# Side-chain swaps in a minibinder against a Streptomyces family I36 peptidase inhibitor

Target sequence: MAGPATADSSGASAAECPPGGSLCLYEGTDFTGERFTVSSLGPGGVCVSLVDHGWGDRARSAINTHSGHAAMFLNDDCLGGPYQVPGNSSLADFGSFVPKSVWVPAD

Starting binder: LIRVTLVARRISPKVVAAEHDGGAIFVEGDEAWLLMTDRRNYRAKRITIHRLSDDEIEADVEFEPIGPQ

Predicted complex (target, then binder):
Amino acid sequence: MAGPATADSSGASAAECPPGGSLCLYEGTDFTGERFTVSSLGPGGVCVSLVDHGWGDRARSAINTHSGHAAMFLNDDCLGGPYQVPGNSSLADFGSFVPKSVWVPAD
Amino acid sequence: LIRVTLVARRISPKVVAAEHDGGAIFVEGDEAWLLMTDRRNYRAKRITIHRLSDDEIEADVEFEPIGPQ
């Protein structure tokens, strides 16, 4: 089973992603719209269902402030070949990819 | 390619994962993918798993050159 994680859609700060270990998903491209933020709280990486948090198929861009790579999956439960968001980087436009789950590293 | 043996953990009902050097390997049934350190590729690379258990993955992993120059 996945370890503990924090997932939070509060605070509609479209531009700012917390430094040092967050995956920020944005409703719009280019980091616009509502933000949903994911971090692992435990010693290992964690799979988080976006569907369970009302964020399935909603994200269109992401910022990753973890040092390690994060993964986005088309299916819930981290199923399918993932798209990655490189550590300390961002992806301004997912194109046709719309995630239902993510995995974030523990870092 | 370097063969690595990594501590793995089940992260969902059908997926086992291991972290390695800033990236990760995901195994779902007969399929496995590597999150690469190469920032130029957004789709995870499909890889071959030599051995899998609930707590260990053995795989061949390509290393990237040290970061962007």
């Amino acid at each position: 089973m996945a370890g503990p994680a924090t997932a939070d859609s509060s605070g509609a700060s479209a531009a700012e992603c917390p430094p040092g270990g967050s995956l920020c998903l944005y409703e719009g491209t280019d980091f616009t719209g509502e933000r949903f933020t994911v971090s692992s709280l435990g010693p290992g990486g964690v799979c988080v269902s976006l569907v369970d948090h009302g964020w399935g198929d909603r994200a269109r861009s992401a910022i990753n402030t973890h040092s390690g790579h994060a993964a986005m999956f088309l299916n819930d439960d981290c199923l399918g070949g993932p798209y990655q968001v490189p550590g300390n980087s961002s992806l301004a436009d997912f194109g046709s990819f719309v995630p239902k789950s993510v995995w974030v590293p523990a870092d | 390619l370097i063969r690595v043996t990594l501590v793995a953990r089940r992260i969902s009902p059908k997926v086992v994962a291991a972290e390695h050097d800033g990236g990760a390997i995901f195994v779902e049934g007969d399929e496995a993918w590597l999150l690469m350190t190469d920032r130029r590729n957004y789709r995870a690379k499909r890889i071959t798993i030599h051995r899998l258990s609930d707590d260990e993955i053995e795989a061949d992993v390509e290393f990237e050159p040290i970061g962007p120059q």

The target is a Streptomyces protein of peptidase inhibitor family I36, or possibly one domain of it. The 69-residue binder lays its strands across a patch formed by target C47, A71, F73, P82 and W103. Around this patch lie the target's G44–G45 loop, its H69, and the loop running from its D77 to G81.

All structures and binding outcomes here are computed, and none comes from an experiment. Each trial is compared with the current lead, which at first is the starting binder.

## The face around target W103 and its flanking loops

Trial 1 combines R9->S, P13->I and R39->Y. Binder R9 rests against target G44 and hydrogen-bonds to the target G45 backbone, while binder P13 and R39 touch target D77 and P86, respectively. The result is probably a much worse binder. The variant cannot be placed reliably on the target. Serine may be too short to replace the arginine, but the three effects cannot be separated.

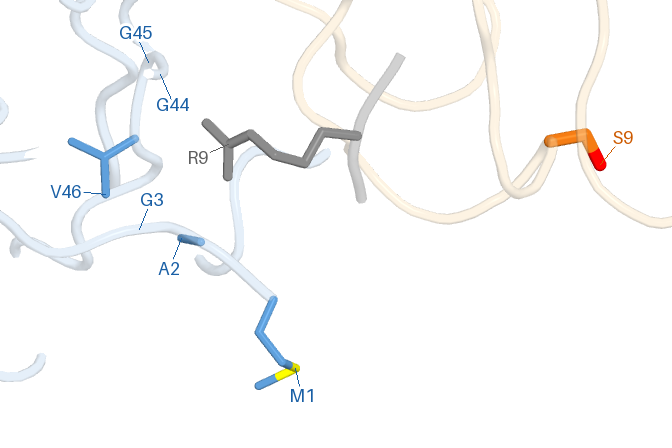
R9->S on the earlier pose near target G44 and G45, with the old side chain gray, the new one orange and target residues blue, as in all close-ups. These views use one predicted model apiece and draw its polar contacts as dashes; the description keeps to bonds found in a majority of the models.

Trial 2 makes I11->Y, A24->M and F26->M. All three binder residues touch target W103; I11 also meets target C47, and F26 meets target A71, F73 and P82. Introduced into the current lead, these swaps produce a large loss in predicted binding. No dependable pose emerges. The new side chains are largely nonpolar too, which suggests that this patch selects for shape as well.

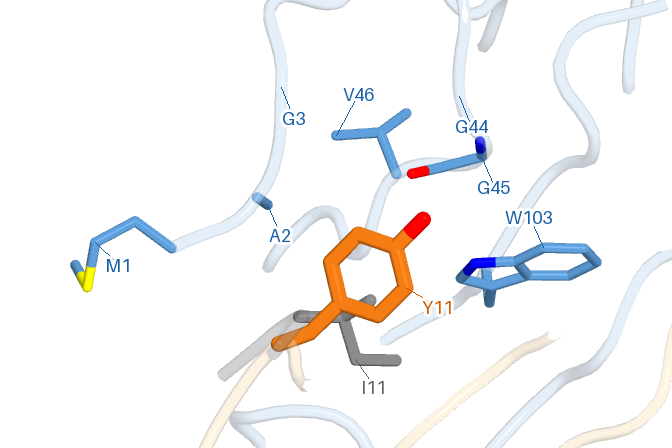
I11->Y on the earlier pose, with target G44, G45 and W103.

Trial 3 brings S12->N, K14->L and E28->N. Binder S12 hydrogen-bonds to the target D77 backbone. Binder K14 and E28 both lie against target L79, and E28 bonds to the target G80 backbone. Predicted binding, given these swaps, drops sharply. The binder's position becomes uncertain, perhaps because polar groups of a different length miss the loop's backbone.

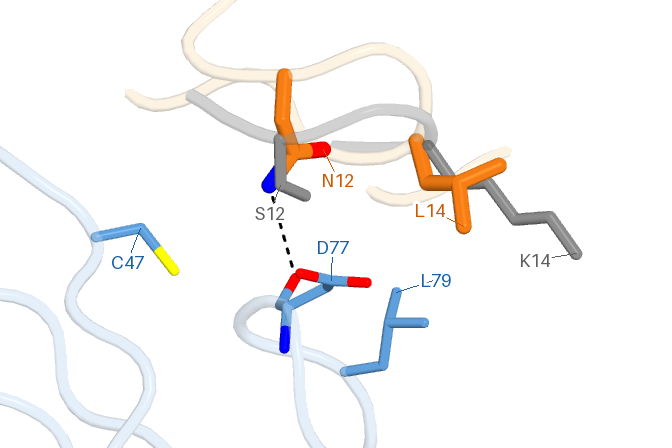
S12->N and K14->L beside target C47, D77 and L79.

Trial 4 tests E19->K alone. The glutamate, on the binder's second strand, lies along target W103 and P105 and hydrogen-bonds to the target G45 backbone. This is probably a far weaker binder, and it has no reliable pose. Lysine keeps a long, flexible chain but cannot accept a hydrogen bond, so the acidic tip may be what suits this spot.

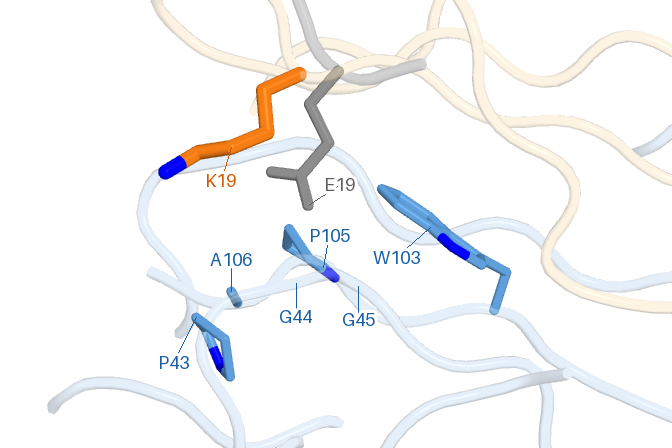
E19->K on the earlier pose, near target G45, W103 and P105.

Trial 5 joins E19->A, E28->R and Y42->F. The two binder glutamates bond to the backbones of target G45 and G80, whereas binder Y42 has no persistent contact. In the current lead, the combination produces a large predicted loss. The complex is again poorly defined. Removing both carboxylates is a plausible cause, though no swap is isolated.

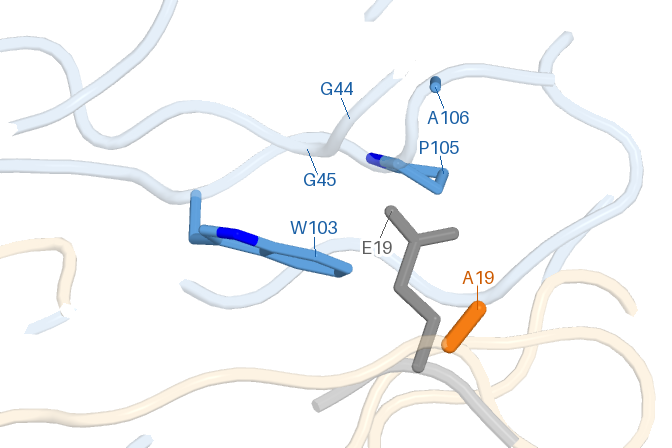
E19->A on the earlier pose, near target G45, W103 and P105.

Trial 6 puts an aromatic ring where the binder's glutamate meets target G45, W103 and P105, through E19->Y. Predicted binding falls steeply, and the model settles on no clear arrangement. A ring might in principle stack on tryptophan or proline, but the results at this position suggest a preference for a slim, acidic side chain.

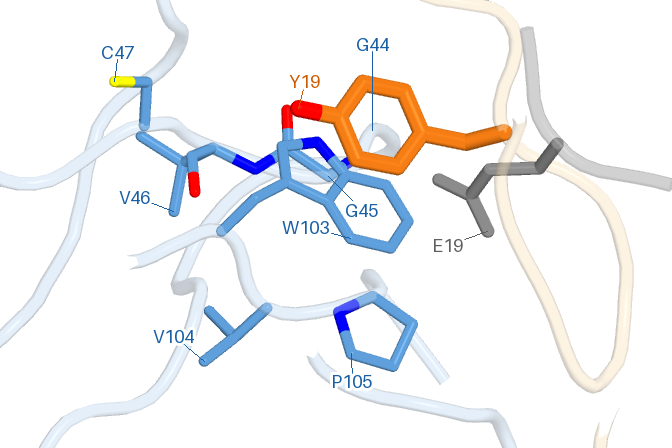
E19->Y on the earlier pose, with target G45, C47, W103 and P105.

Trial 7 takes I11->Y on its own, replacing the first-strand isoleucine that sits against target C47 and W103. The variant is probably a much worse binder and lacks a trustworthy pose. Tyrosine is likely too long for a space that suits a compact, branched side chain. This swap could by itself account for the predicted loss in trial 2.

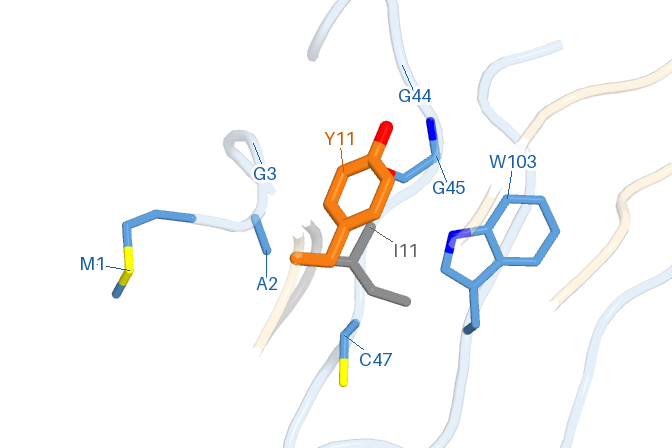
I11->Y on the earlier pose, beside target C47 and W103.

## The middle strands, from target H69 to F73

Trial 8 makes M36->A in the binder's fourth strand, where the methionine hydrogen-bonds to target H69 through its backbone. Introduced into the current lead, the swap produces a large gain in predicted binding and is carried forward.

Alanine keeps the backbone bond. Elsewhere, binder I11 gains contact with target C78, and binder N41 forms a hydrogen bond to target Q84. Binder R9 loses its contacts with target G44 and G45, and binder E19 loses its bond to target G45. The methionine side chain has no evident role at the interface, and removing it may let the binder settle into a better position.

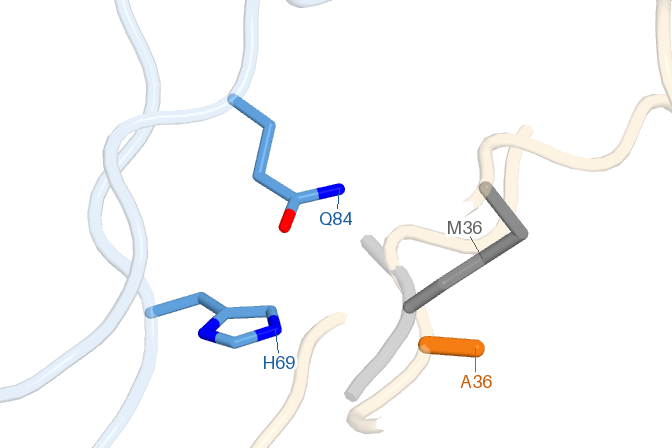
M36->A with target H69 and Q84.

Trial 9 tests F26->V. The phenylalanine, on the binder's third strand, lies among target A71, F73, P82 and W103. Predicted binding drops sharply, and no credible pose remains. Valine is hydrophobic but probably too short to fill the space that the ring covers.

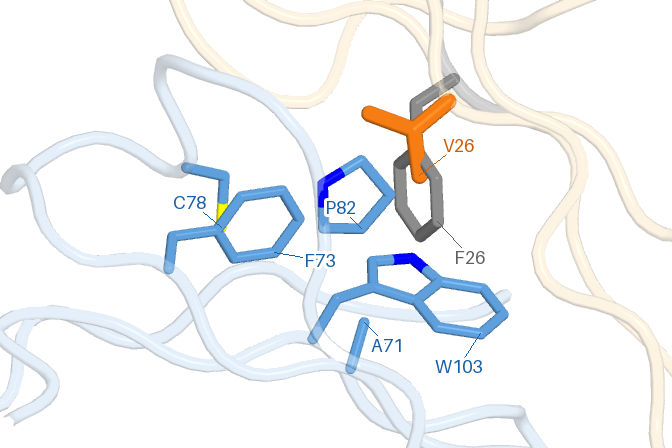
F26->V on the earlier pose, among target A71, F73, P82 and W103.

Trial 10 combines L6->V, G23->L and D55->N. Binder G23 grazes target H69, and the other two positions make no lasting contact. The result is probably a far worse binder.

None of the new side chains holds a contact with the target. Binder G22 loses its backbone-to-backbone bond with target H69, and binder F26 loses touch with target A71. New contacts from binder E19, L35 and Q69 to target G45, H69 and Y83, respectively, apparently do not compensate.

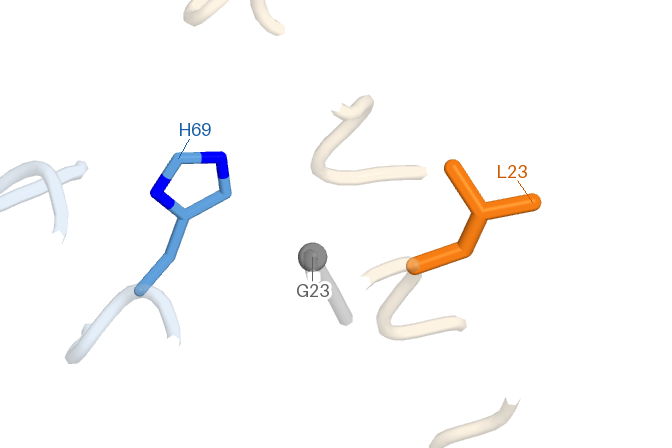
G23->L near target H69.

Trial 11 isolates G23->L, at the glycine that brushes target H69. In the current lead, it produces a large predicted loss.

The leucine finds no stable partner. The bond from binder G22 to target H69 disappears again, as does the contact between binder I11 and target C78. Binder E19 trades a backbone bond at target A106 for one at target G45, and binder N41 gains one at target P82. Glycine permits backbone angles that leucine disfavors, so in this sequence the swap may disturb the neighboring turn.

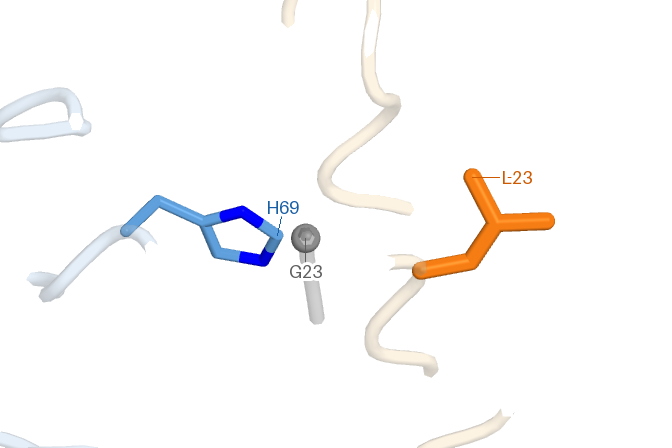
G23->L as a single swap, near target H69.

Trial 12 groups V16->F, G23->L and T37->S. Binder V16 has no regular target contact, while binder G23 and T37 only skim target H69. Predicted binding rises, and all three swaps enter the current lead.

Binder F16 remains off the target, and L23 and S37 touch target H69 only lightly. The gains lie elsewhere: the backbone of binder A36 bonds to target Q84, and binder Q69 meets target Y83 and bonds to the target Q84 backbone. Since G23->L fares badly alone, its effect appears to depend on one or both of its companions. The contacts do not show how.

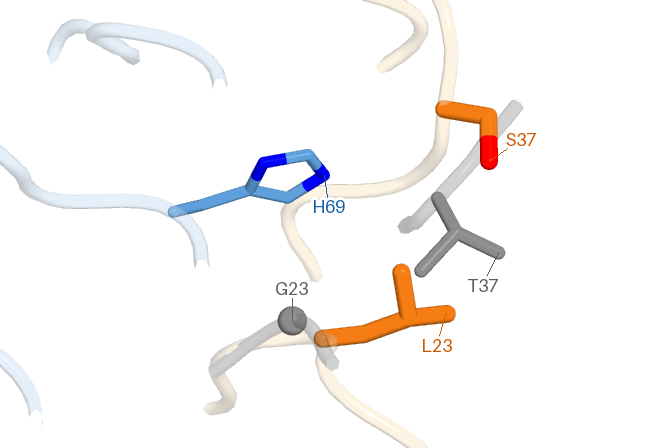
G23->L and T37->S beside target H69.

## The target's L79–P86 stretch and the binder's periphery

Trial 13 makes F26->K, E28->Q and Q69->E. Binder F26 fills the nonpolar patch at target F73, binder E28 holds target L79 and G80, and binder Q69 lies against target Y83 and Q84. The variant is probably a much weaker binder, with no well-defined pose. Placing a charge in the nonpolar patch is the likeliest cause, although the other swaps may contribute.

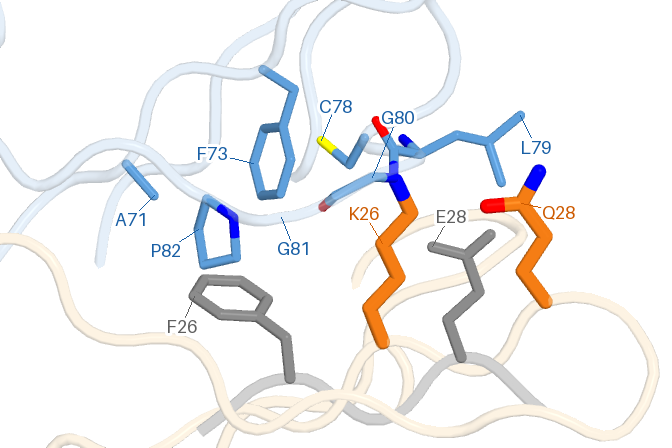
F26->K and E28->Q on the earlier pose, with target A71, F73, L79, G80 and P82.

Trial 14 brings R9->N, S37->L and Q69->L. In the current lead, binder R9 again bonds to the target G45 backbone, binder Q69 bonds to the target Q84 backbone, and binder S37 grazes target H69. Together the swaps produce a large loss in predicted binding.

Binder N9 and L69 keep no hold on the target, and L37 still only brushes target H69. Asparagine has less reach than arginine and leucine has no polar tip, so the lost hydrogen bonds are a reasonable explanation.

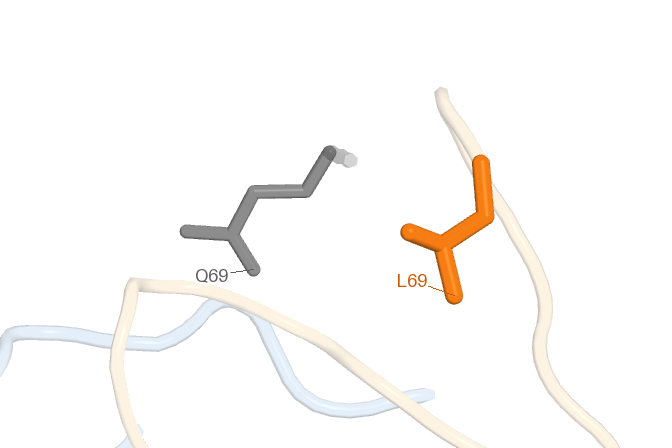
Q69->L, with the old binder laid onto the new pose and no target residue close enough to draw.

Trial 15 tests H20->D, at a second-strand position with no consistent target contact. Predicted binding stays about level, and the swap is not retained. The aspartate also stays clear of the target, which probably explains why its charge matters little.

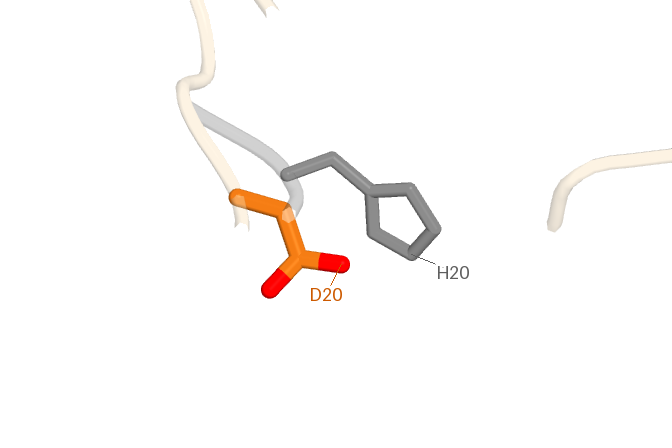
H20->D, with no target residue close enough to draw.

Trial 16 makes E28->I alone. The binder's glutamate rests on target L79 and hydrogen-bonds to the target G80 backbone. This is probably a worse binder.

Isoleucine makes only glancing contact with target C78, L79 and G81, and binder W33 loses contact with target G80 and G81. The glutamate's bond, which isoleucine cannot make, may help keep this loop against the tryptophan.

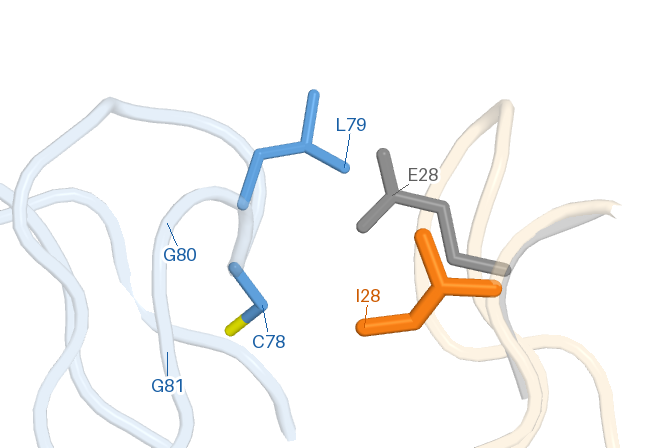
E28->I beside target C78, L79, G80 and G81.

Trial 17 shortens a residue of the binder's fifth strand that has no sustained target contact, through I49->V. Introduced into the current lead, it produces no net change in predicted binding and is not kept. Valine likewise stays off the interface, and its similar branched shape probably preserves the strand.

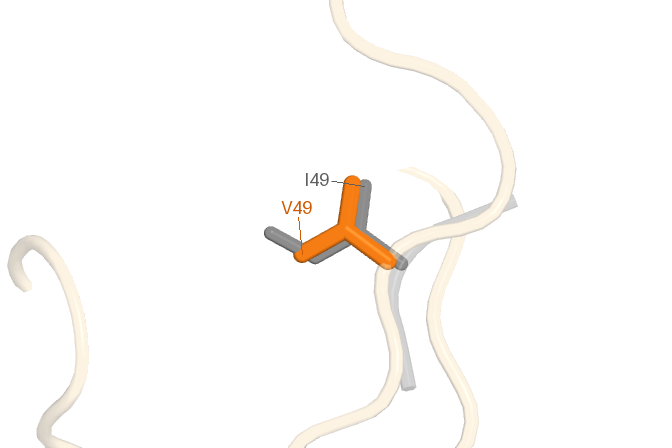
I49->V, with no target residue close enough to draw.

Trial 18 tests R39->A. In the current lead, this loop arginine lies against target P86 and hydrogen-bonds to the target S90 backbone. Predicted binding drops. Alanine only skims target Q84 and P86, so both the reach of arginine and its hydrogen-bond donors seem useful here.

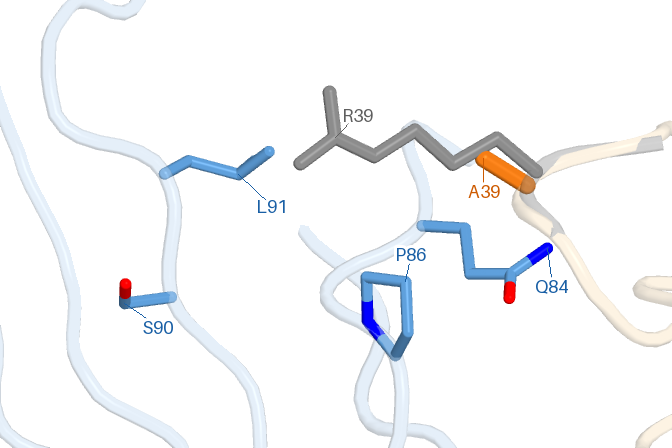
R39->A with target Q84, P86, S90 and L91.

Trial 19 combines K14->E, E19->K and G22->E. Binder K14 touches target L79, binder E19 meets target W103 and P105 and bonds to the target A106 backbone, and binder G22 lightly touches target G68 and H69. The result is probably a far worse binder, and its placement is unreliable. E19->K may be enough to explain this, as in trial 4, leaving the other swaps unresolved.

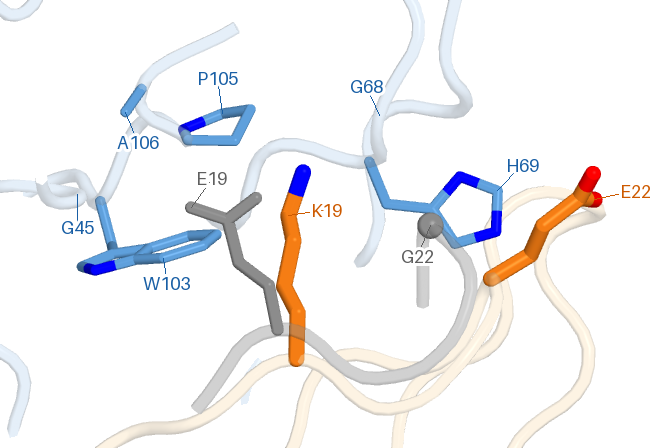
E19->K and G22->E on the earlier pose, with target G68, H69, W103, P105 and A106.

## The interface as a whole

The best design is that of trial 12, which carries V16->F, G23->L, M36->A and T37->S. It is predicted to bind far better than the starting binder, with a confidently modelled interface.

Final binder: LIRVTLVARRISPKVFAAEHDGLAIFVEGDEAWLLASDRRNYRAKRITIHRLSDDEIEADVEFEPIGPQ

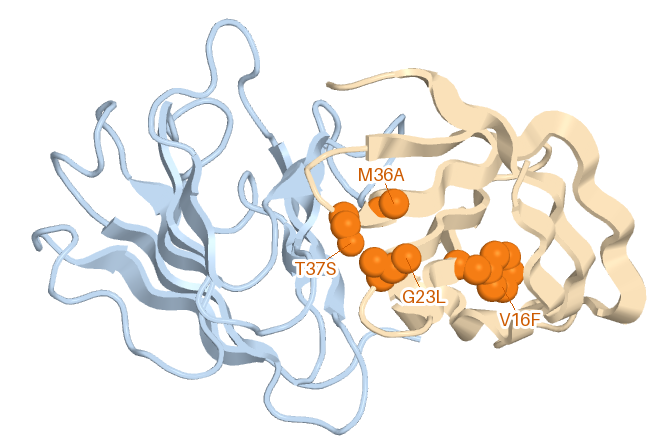
The final complex, with the target pale blue, the binder pale orange and the side chains that differ from the start as orange spheres.

The predictions favor a closely fitted nonpolar center. Binder position 26 suits a phenylalanine spanning target A71, F73, P82 and W103, and position 11 suits a compact isoleucine against target C47, C78 and W103. Binder A17, A24, W33 and L35 complete this surface, though none is tested alone.

Around the center, the predictions favor long polar side chains that reach the target's backbone: binder E19 to target A106, binder E28 to target G80 and binder R39 to target S90. Binder R9 and Q69 play similar roles, but the evidence for them comes only from combined swaps. At binder position 36, alanine is preferred to methionine, with its backbone bonding to target H69 and Q84.

The swaps to avoid, on these predictions, are tyrosine at binder position 11, a small side chain at 26, lysine or tyrosine at 19, and nonpolar replacements at 28 or 39. Leucine at binder position 23 is favored only in the company of F16 and S37, while positions 20 and 49 tolerate the swaps tried with no predicted benefit.